Nanobody substitutions against a RidA family protein from Micrococcales

Target RidA family protein: MSLEFSNTPEVHAPLGTYSHVVKTPADAGLVYISGQVPVRQDGTWPKSFAEQADQVFANLAAHLAAEGLTPSDVIKVNSYIVDHEGDPGALLRARTKHFGDHLPAATGILIAGLINPEWKLEAEVIAIRR

Starting nanobody (VHH), numbered sequentially along the chain: QVQLVESGGGLVQAGGSLRLSCAASGFKSNDLDMYWYRQAPGKEREWVAAIMIPLRLIRYADSVKGRFTISRDNAKNTVYLQMNSLKPEDTAVYYCNVYGRTSSGRVGDYWGQGTQVTVSA

All structures and effects described here came from a structural model, so they are plausible predictions that have not been verified by experiment.

Round 1. Y35S, L55E, Y99D and D109E together were predicted to be severely damaging. In the starting binder, Y35 rested on target G89, L55 on target L15 and Y99 on target T17, L92 and T96, while D109 formed a salt bridge with target R93. The variant could not be placed reliably, perhaps because three packing side chains became small or acidic.

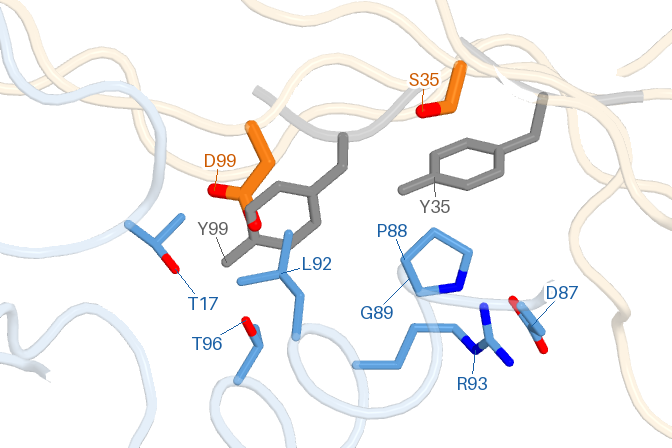
Y99D and Y35S near target G89, L92, R93 and T96, with old side chains in gray, new ones in orange and target residues in blue. Here and below, any dashes link polar atoms that lie close in one sampled model; the discussion ignores those that don't recur across predictions.

Round 2. A50F alone was predicted to destabilize the complex greatly. The binder's CDR2 alanine had sat against target P88, and no dependable pose emerged with phenylalanine. The ring was probably too large for that space.

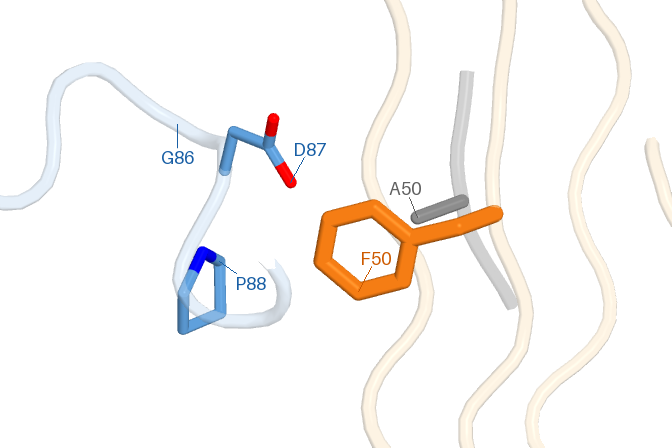
A50F beside target G86, D87 and P88.

Round 3. Heavy damage was also predicted for A50S, L55D, R59N and N97V. Binder R59 had hydrogen-bonded to the backbone of target H84, and binder N97 to target R93. Replacing both while making two nonpolar contacts polar may have removed too much, but the new pose was too uncertain to tell.

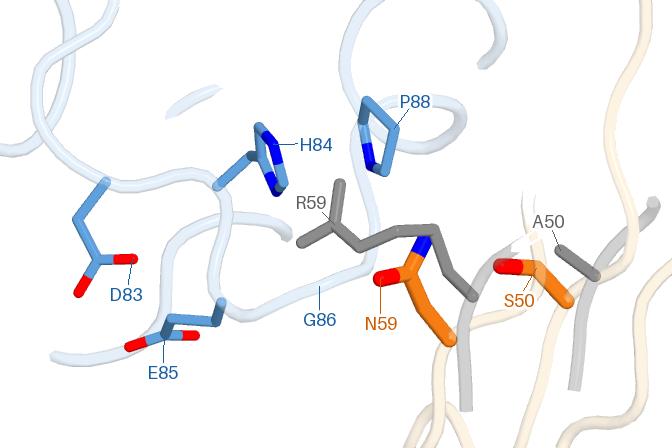
R59N and A50S near target H84, E85 and P88.

Round 4. Y35K, A50F, L55Y and R101P were predicted to be strongly destabilizing, leaving the starting design as the running best. Again there was no trustworthy pose. A50F had been enough to cause that alone, so little could be learned about the other three substitutions.

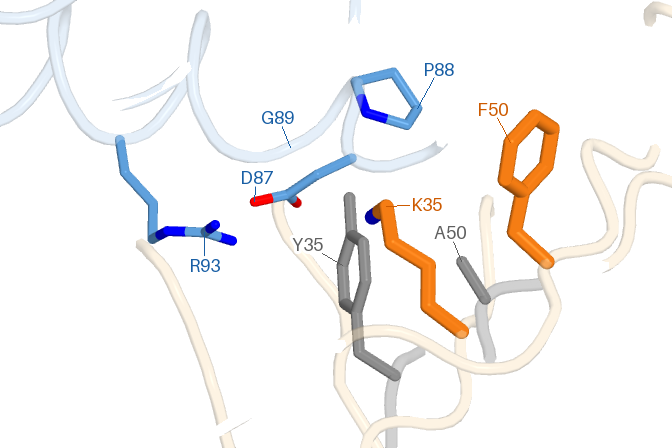
Y35K and A50F near target D87, P88, G89 and R93.

Round 5. Y35L was predicted to be advantageous and gave a new running best. The CDR1 tyrosine had packed against target G89, whereas leucine only grazed target D87, P88 and G89. Elsewhere, binder D33 reached target L92, binder W111 reached target R93, and the backbone of binder V107 hydrogen-bonded to target D101. Binder N97 lost its bond to target R93, and binder Y99 its packing on target T96. The smaller side chain may have let the surrounding surfaces settle together.

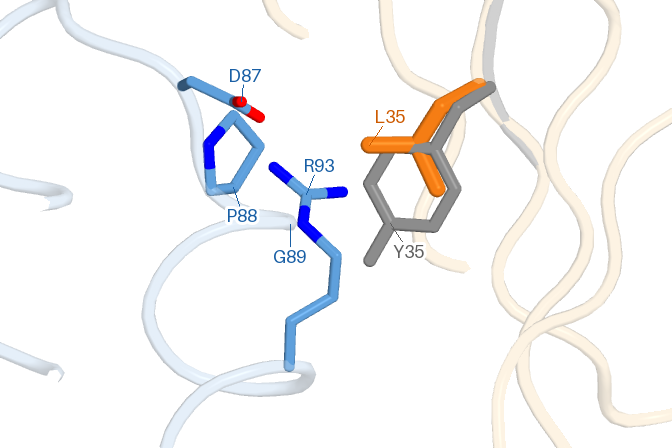
Y35L beside target D87, P88 and G89.

Round 6. R101F and V107I, both in CDR3, were predicted to stabilize the complex and were carried forward. Phenylalanine lay against target L103, which arginine had hardly reached. Isoleucine kept valine's contact with target T17 and its backbone bond to target D101, and added packing on target T96 and D101. The bond from binder N97 to target R93 also returned. Fuller nonpolar contact likely helped, though neither substitution was tested alone.

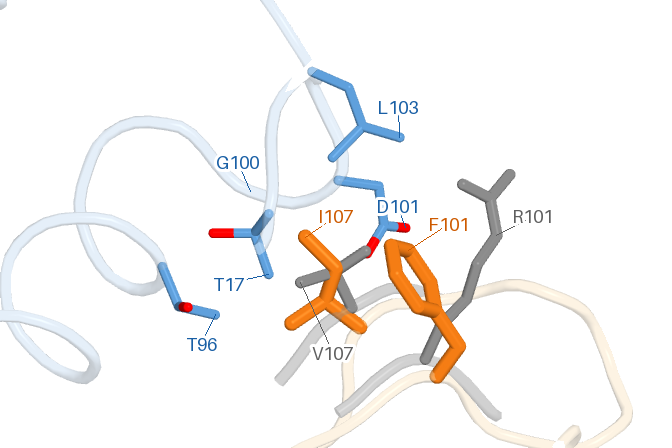
V107I and R101F with target T17, T96, D101 and L103.

Round 7. The combination of D33L, L35D, P54I and R59Y was predicted to be damaging. Binder D35 gained a salt bridge to target R93 but sat close to the negative charge of target D87. Although binder Y59 spread over target H84, G86 and P88, framework residues Y37 and W47 lost packing on target D87 and P88, respectively. Repulsion and a looser hold on this loop may have outweighed the gains.

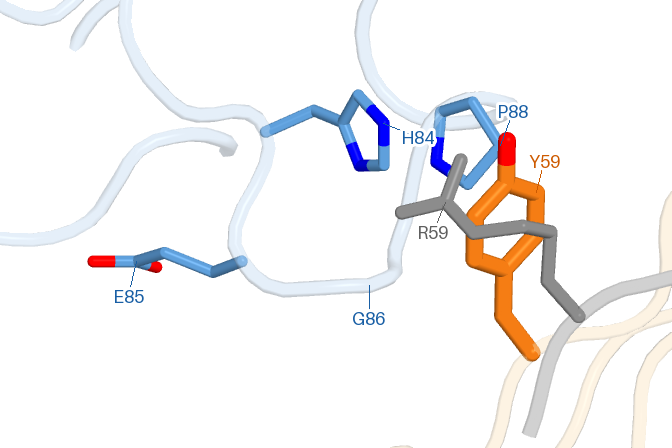
R59Y beside target H84, G86 and P88.

Round 8. D33G, P54Y, F101W and R106Y were predicted to destabilize the complex severely. Binder R106 had formed a salt bridge with target D101, whereas tyrosine lay on target T17, and binder G33 made no lasting contact. The tryptophan reached target P14 as well as L103, but the binder shifted and lost hydrogen bonds to target R93 and T96. Those losses plausibly cost more than the added rings supplied.

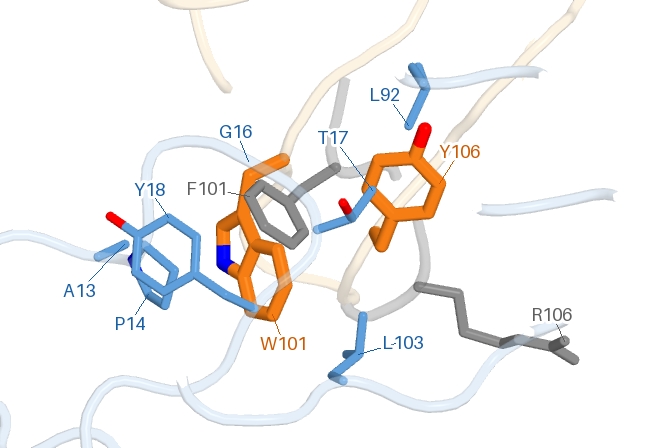
F101W and R106Y near target P14, T17 and L103, with the old binder overlaid on the new pose.

Round 9. Pairing P54E with R106M was predicted to be very damaging. Glutamate still touched target L15, as proline had, but methionine traded the salt bridge with target D101 for contact with target T96. Binder F101 also came away from target L103. This again suggested that R106 mattered, without isolating it.

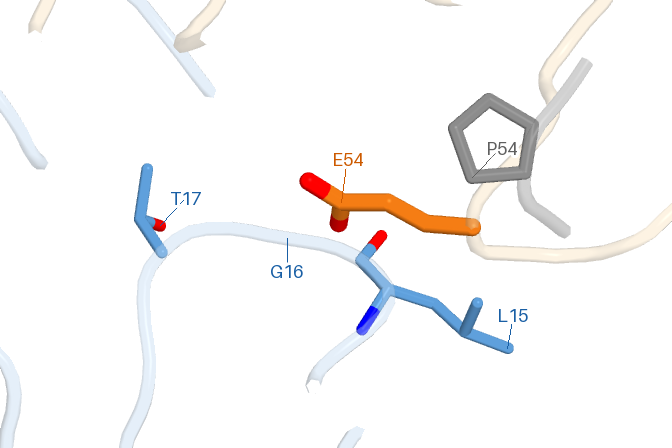
P54E near target L15, G16 and T17, with the old binder overlaid on the new pose.

Round 10. L35Y, P54K, Y99L and I107R were predicted to destabilize the complex. Binder R107 added hydrogen bonds to target T17 and T96, but L99 could not make tyrosine's bond to that same T96, and binder R106 lost its salt bridge to target D101. Undoing the advantageous Y35L may also have contributed.

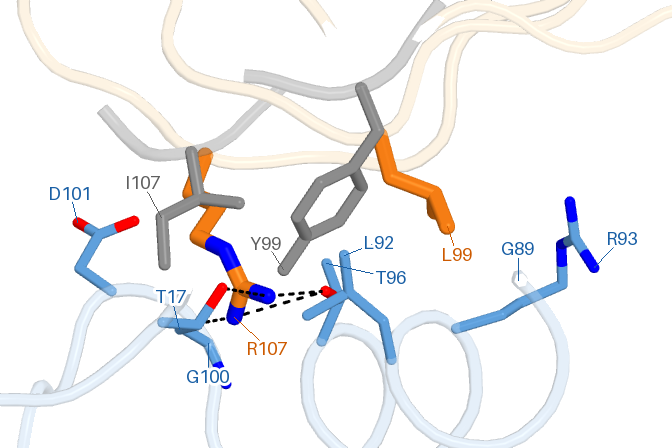
I107R and Y99L with target T17, L92, R93, T96 and D101.

Round 11. On its own, Y99I was predicted to be damaging. Isoleucine packed against L92 and R93 on the target helix, giving up tyrosine's contact with target T17 and hydrogen bond to target T96. Binder D109 gained a salt bridge to target R93, but binder R106 lost its own to target D101, and binder D33 left target L92. The exchange was apparently a net loss in this background.

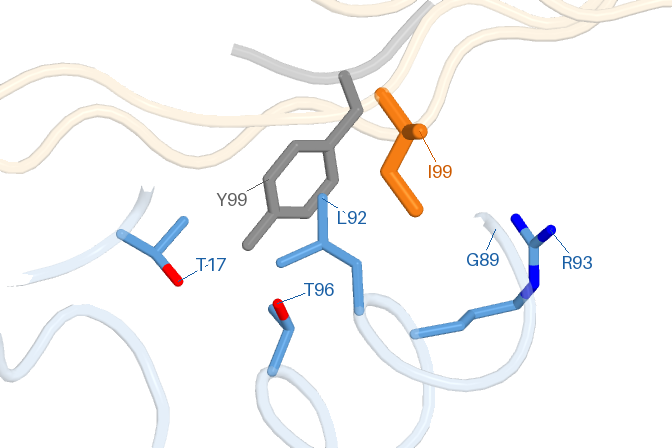
Y99I beside target T17, L92, R93 and T96.

Round 12. A large destabilization was predicted for L35W. Where leucine had made only light contact, tryptophan hydrogen-bonded to target D87 and pressed on target G89. However, binder D33, Y99 and R106 lost packing on target L92, T17 and D101, respectively. As with tyrosine here, a bulky ring probably disturbed the fit elsewhere.

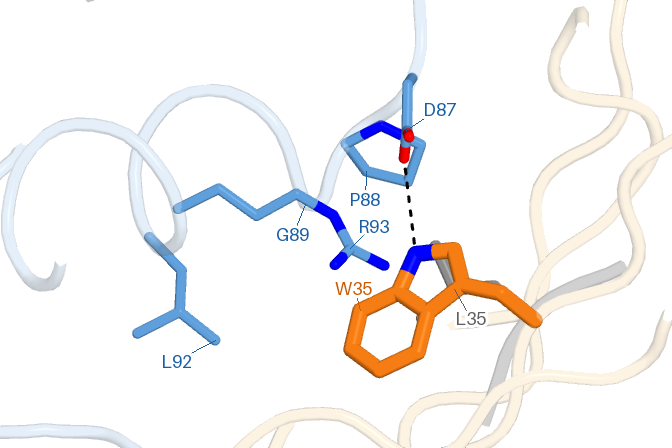
L35W beside target D87, P88 and G89.

Round 13. Y99D with R106S was predicted to be highly damaging. These replaced the binder's ring on the target helix and its positive partner for target D101, and no credible pose remained. Aspartate was likely a poor match for the nonpolar target L92, though its share of the damage was unclear.

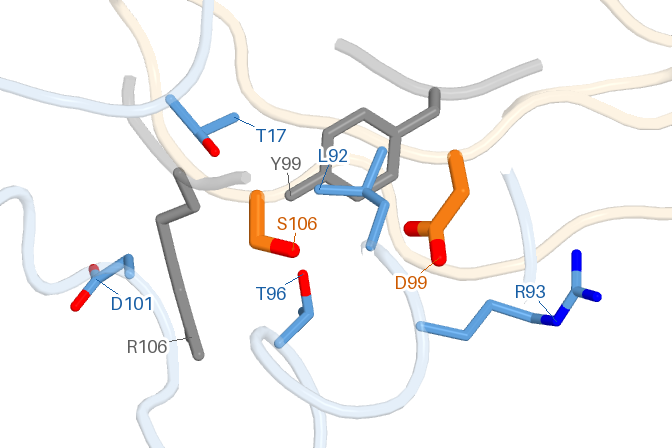
Y99D and R106S near target L92, T96 and D101.

Round 14. P54K by itself was predicted to be destabilizing, so the design from round 6 remained the running best. Lysine kept proline's contact with target L15, and nothing local explained the result. The cost may have been indirect: binder D33 and R106 lost packing on target L92 and D101, and binder D62 came near the similarly charged target E85.

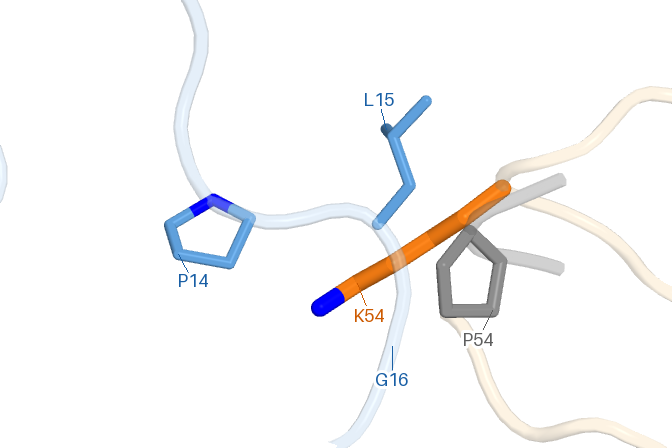
P54K beside target P14, L15 and G16.

Round 15. D33N, P54K, L57I and Y99I together were predicted to be advantageous, and all four entered the running best. Binder K54 now hydrogen-bonded to the backbone of target P14, I99 covered target L92, R93 and T96, and binder D109 gained a salt bridge to target R93. Binder N33 only brushed target L92, and position 57 had no steady contact before or after. Since P54K and Y99I had each been damaging alone, the benefit seemed to depend on the combination.

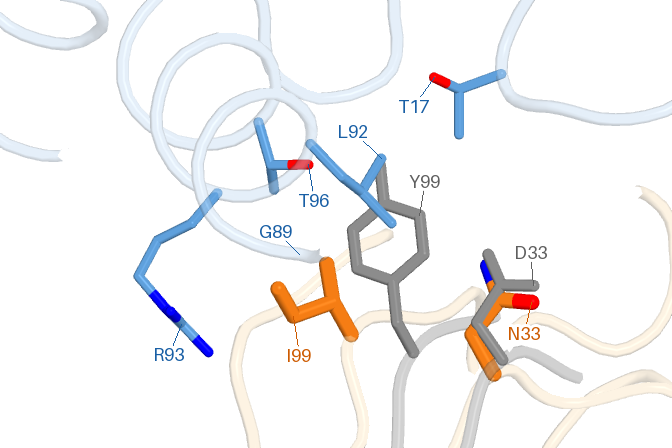
Y99I and D33N near target L92, R93 and T96.

Round 16. M52F and D109W were predicted to destabilize the complex sharply. Phenylalanine kept methionine's contact with target P88. Tryptophan still lay against target R93 but could not replace aspartate's salt bridge, and binder N97 lost its hydrogen bond to the same arginine. Depriving that charge of two polar partners was a likely cause.

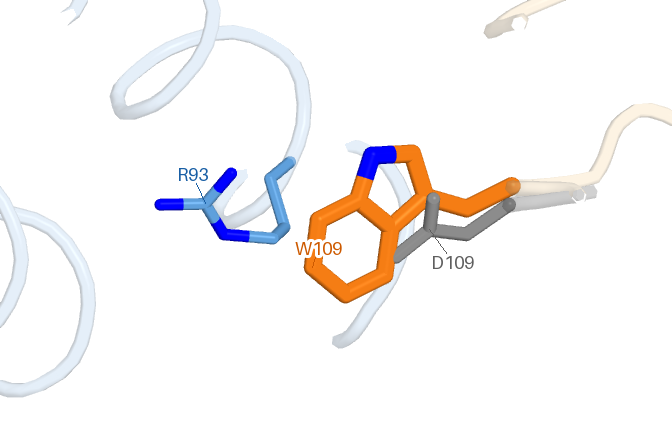
D109W beside target R93.

Round 17. Severe damage was predicted from A50H with F101L. Histidine touched target P88, as alanine had, but binder M52 lost its contact there, which suggested crowding. Leucine did not maintain phenylalanine's packing on target L103. Either change could have been responsible.

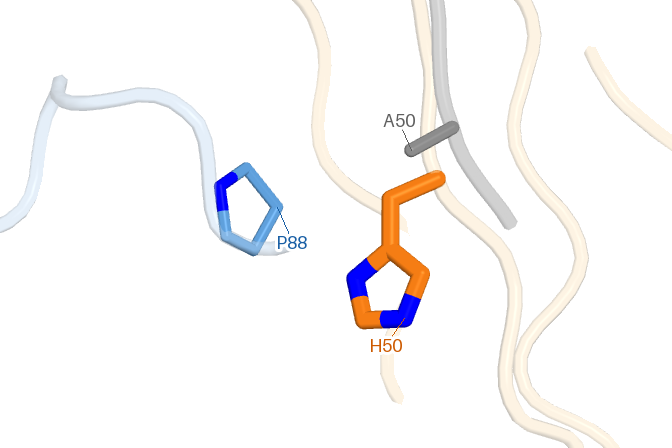
A50H beside target P88.

The best design overall came from round 15 and carried D33N, Y35L, P54K, L57I, Y99I, R101F and V107I. It was predicted to be a large improvement on the start, with moderate confidence in the modelled interface.

Final sequence: QVQLVESGGGLVQAGGSLRLSCAASGFKSNDLNMLWYRQAPGKEREWVAAIMIKLRIIRYADSVKGRFTISRDNAKNTVYLQMNSLKPEDTAVYYCNVIGFTSSGRIGDYWGQGTQVTVSA

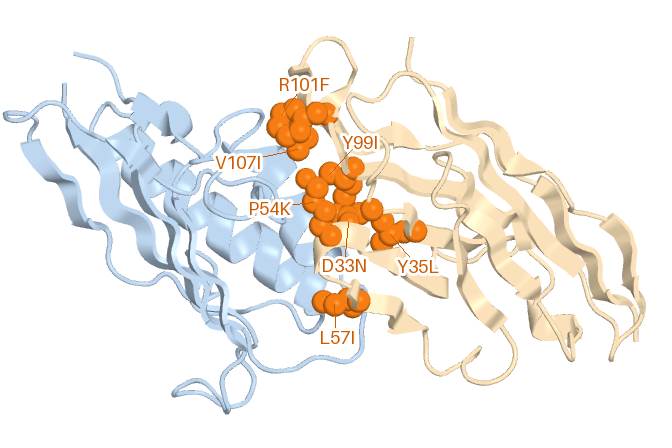
The whole final complex, with the target in pale blue, the binder in pale orange and side chains that differ from the start as orange spheres.

Along the target loop from G86 to P88, the predictions favored the binder's framework aromatics Y37 and W47, supported by M52, R59 and a small alanine at position 50. Leucine suited nearby binder position 35 better than tyrosine or tryptophan. On the helix, target R93 was best served by polar partners, namely binder Y37, N97 and an acidic D109. Target L92 and T96 called for a sizeable hydrophobic side chain at binder position 99, either tyrosine or, with the accompanying substitutions, isoleucine.

Around target D101 and L103, the favored binder had phenylalanine at 101, a positive arginine at 106 and isoleucine at 107. Binder positions 54 and 55 covered target L15, with lysine at 54 favored only in combination. The predictions argued against bulky rings at binder positions 35 and 50. Less directly, since these changes always came with others, they also argued against aspartate at 99, acidic residues at 54 or 55, and removing the charge of R106 or D109.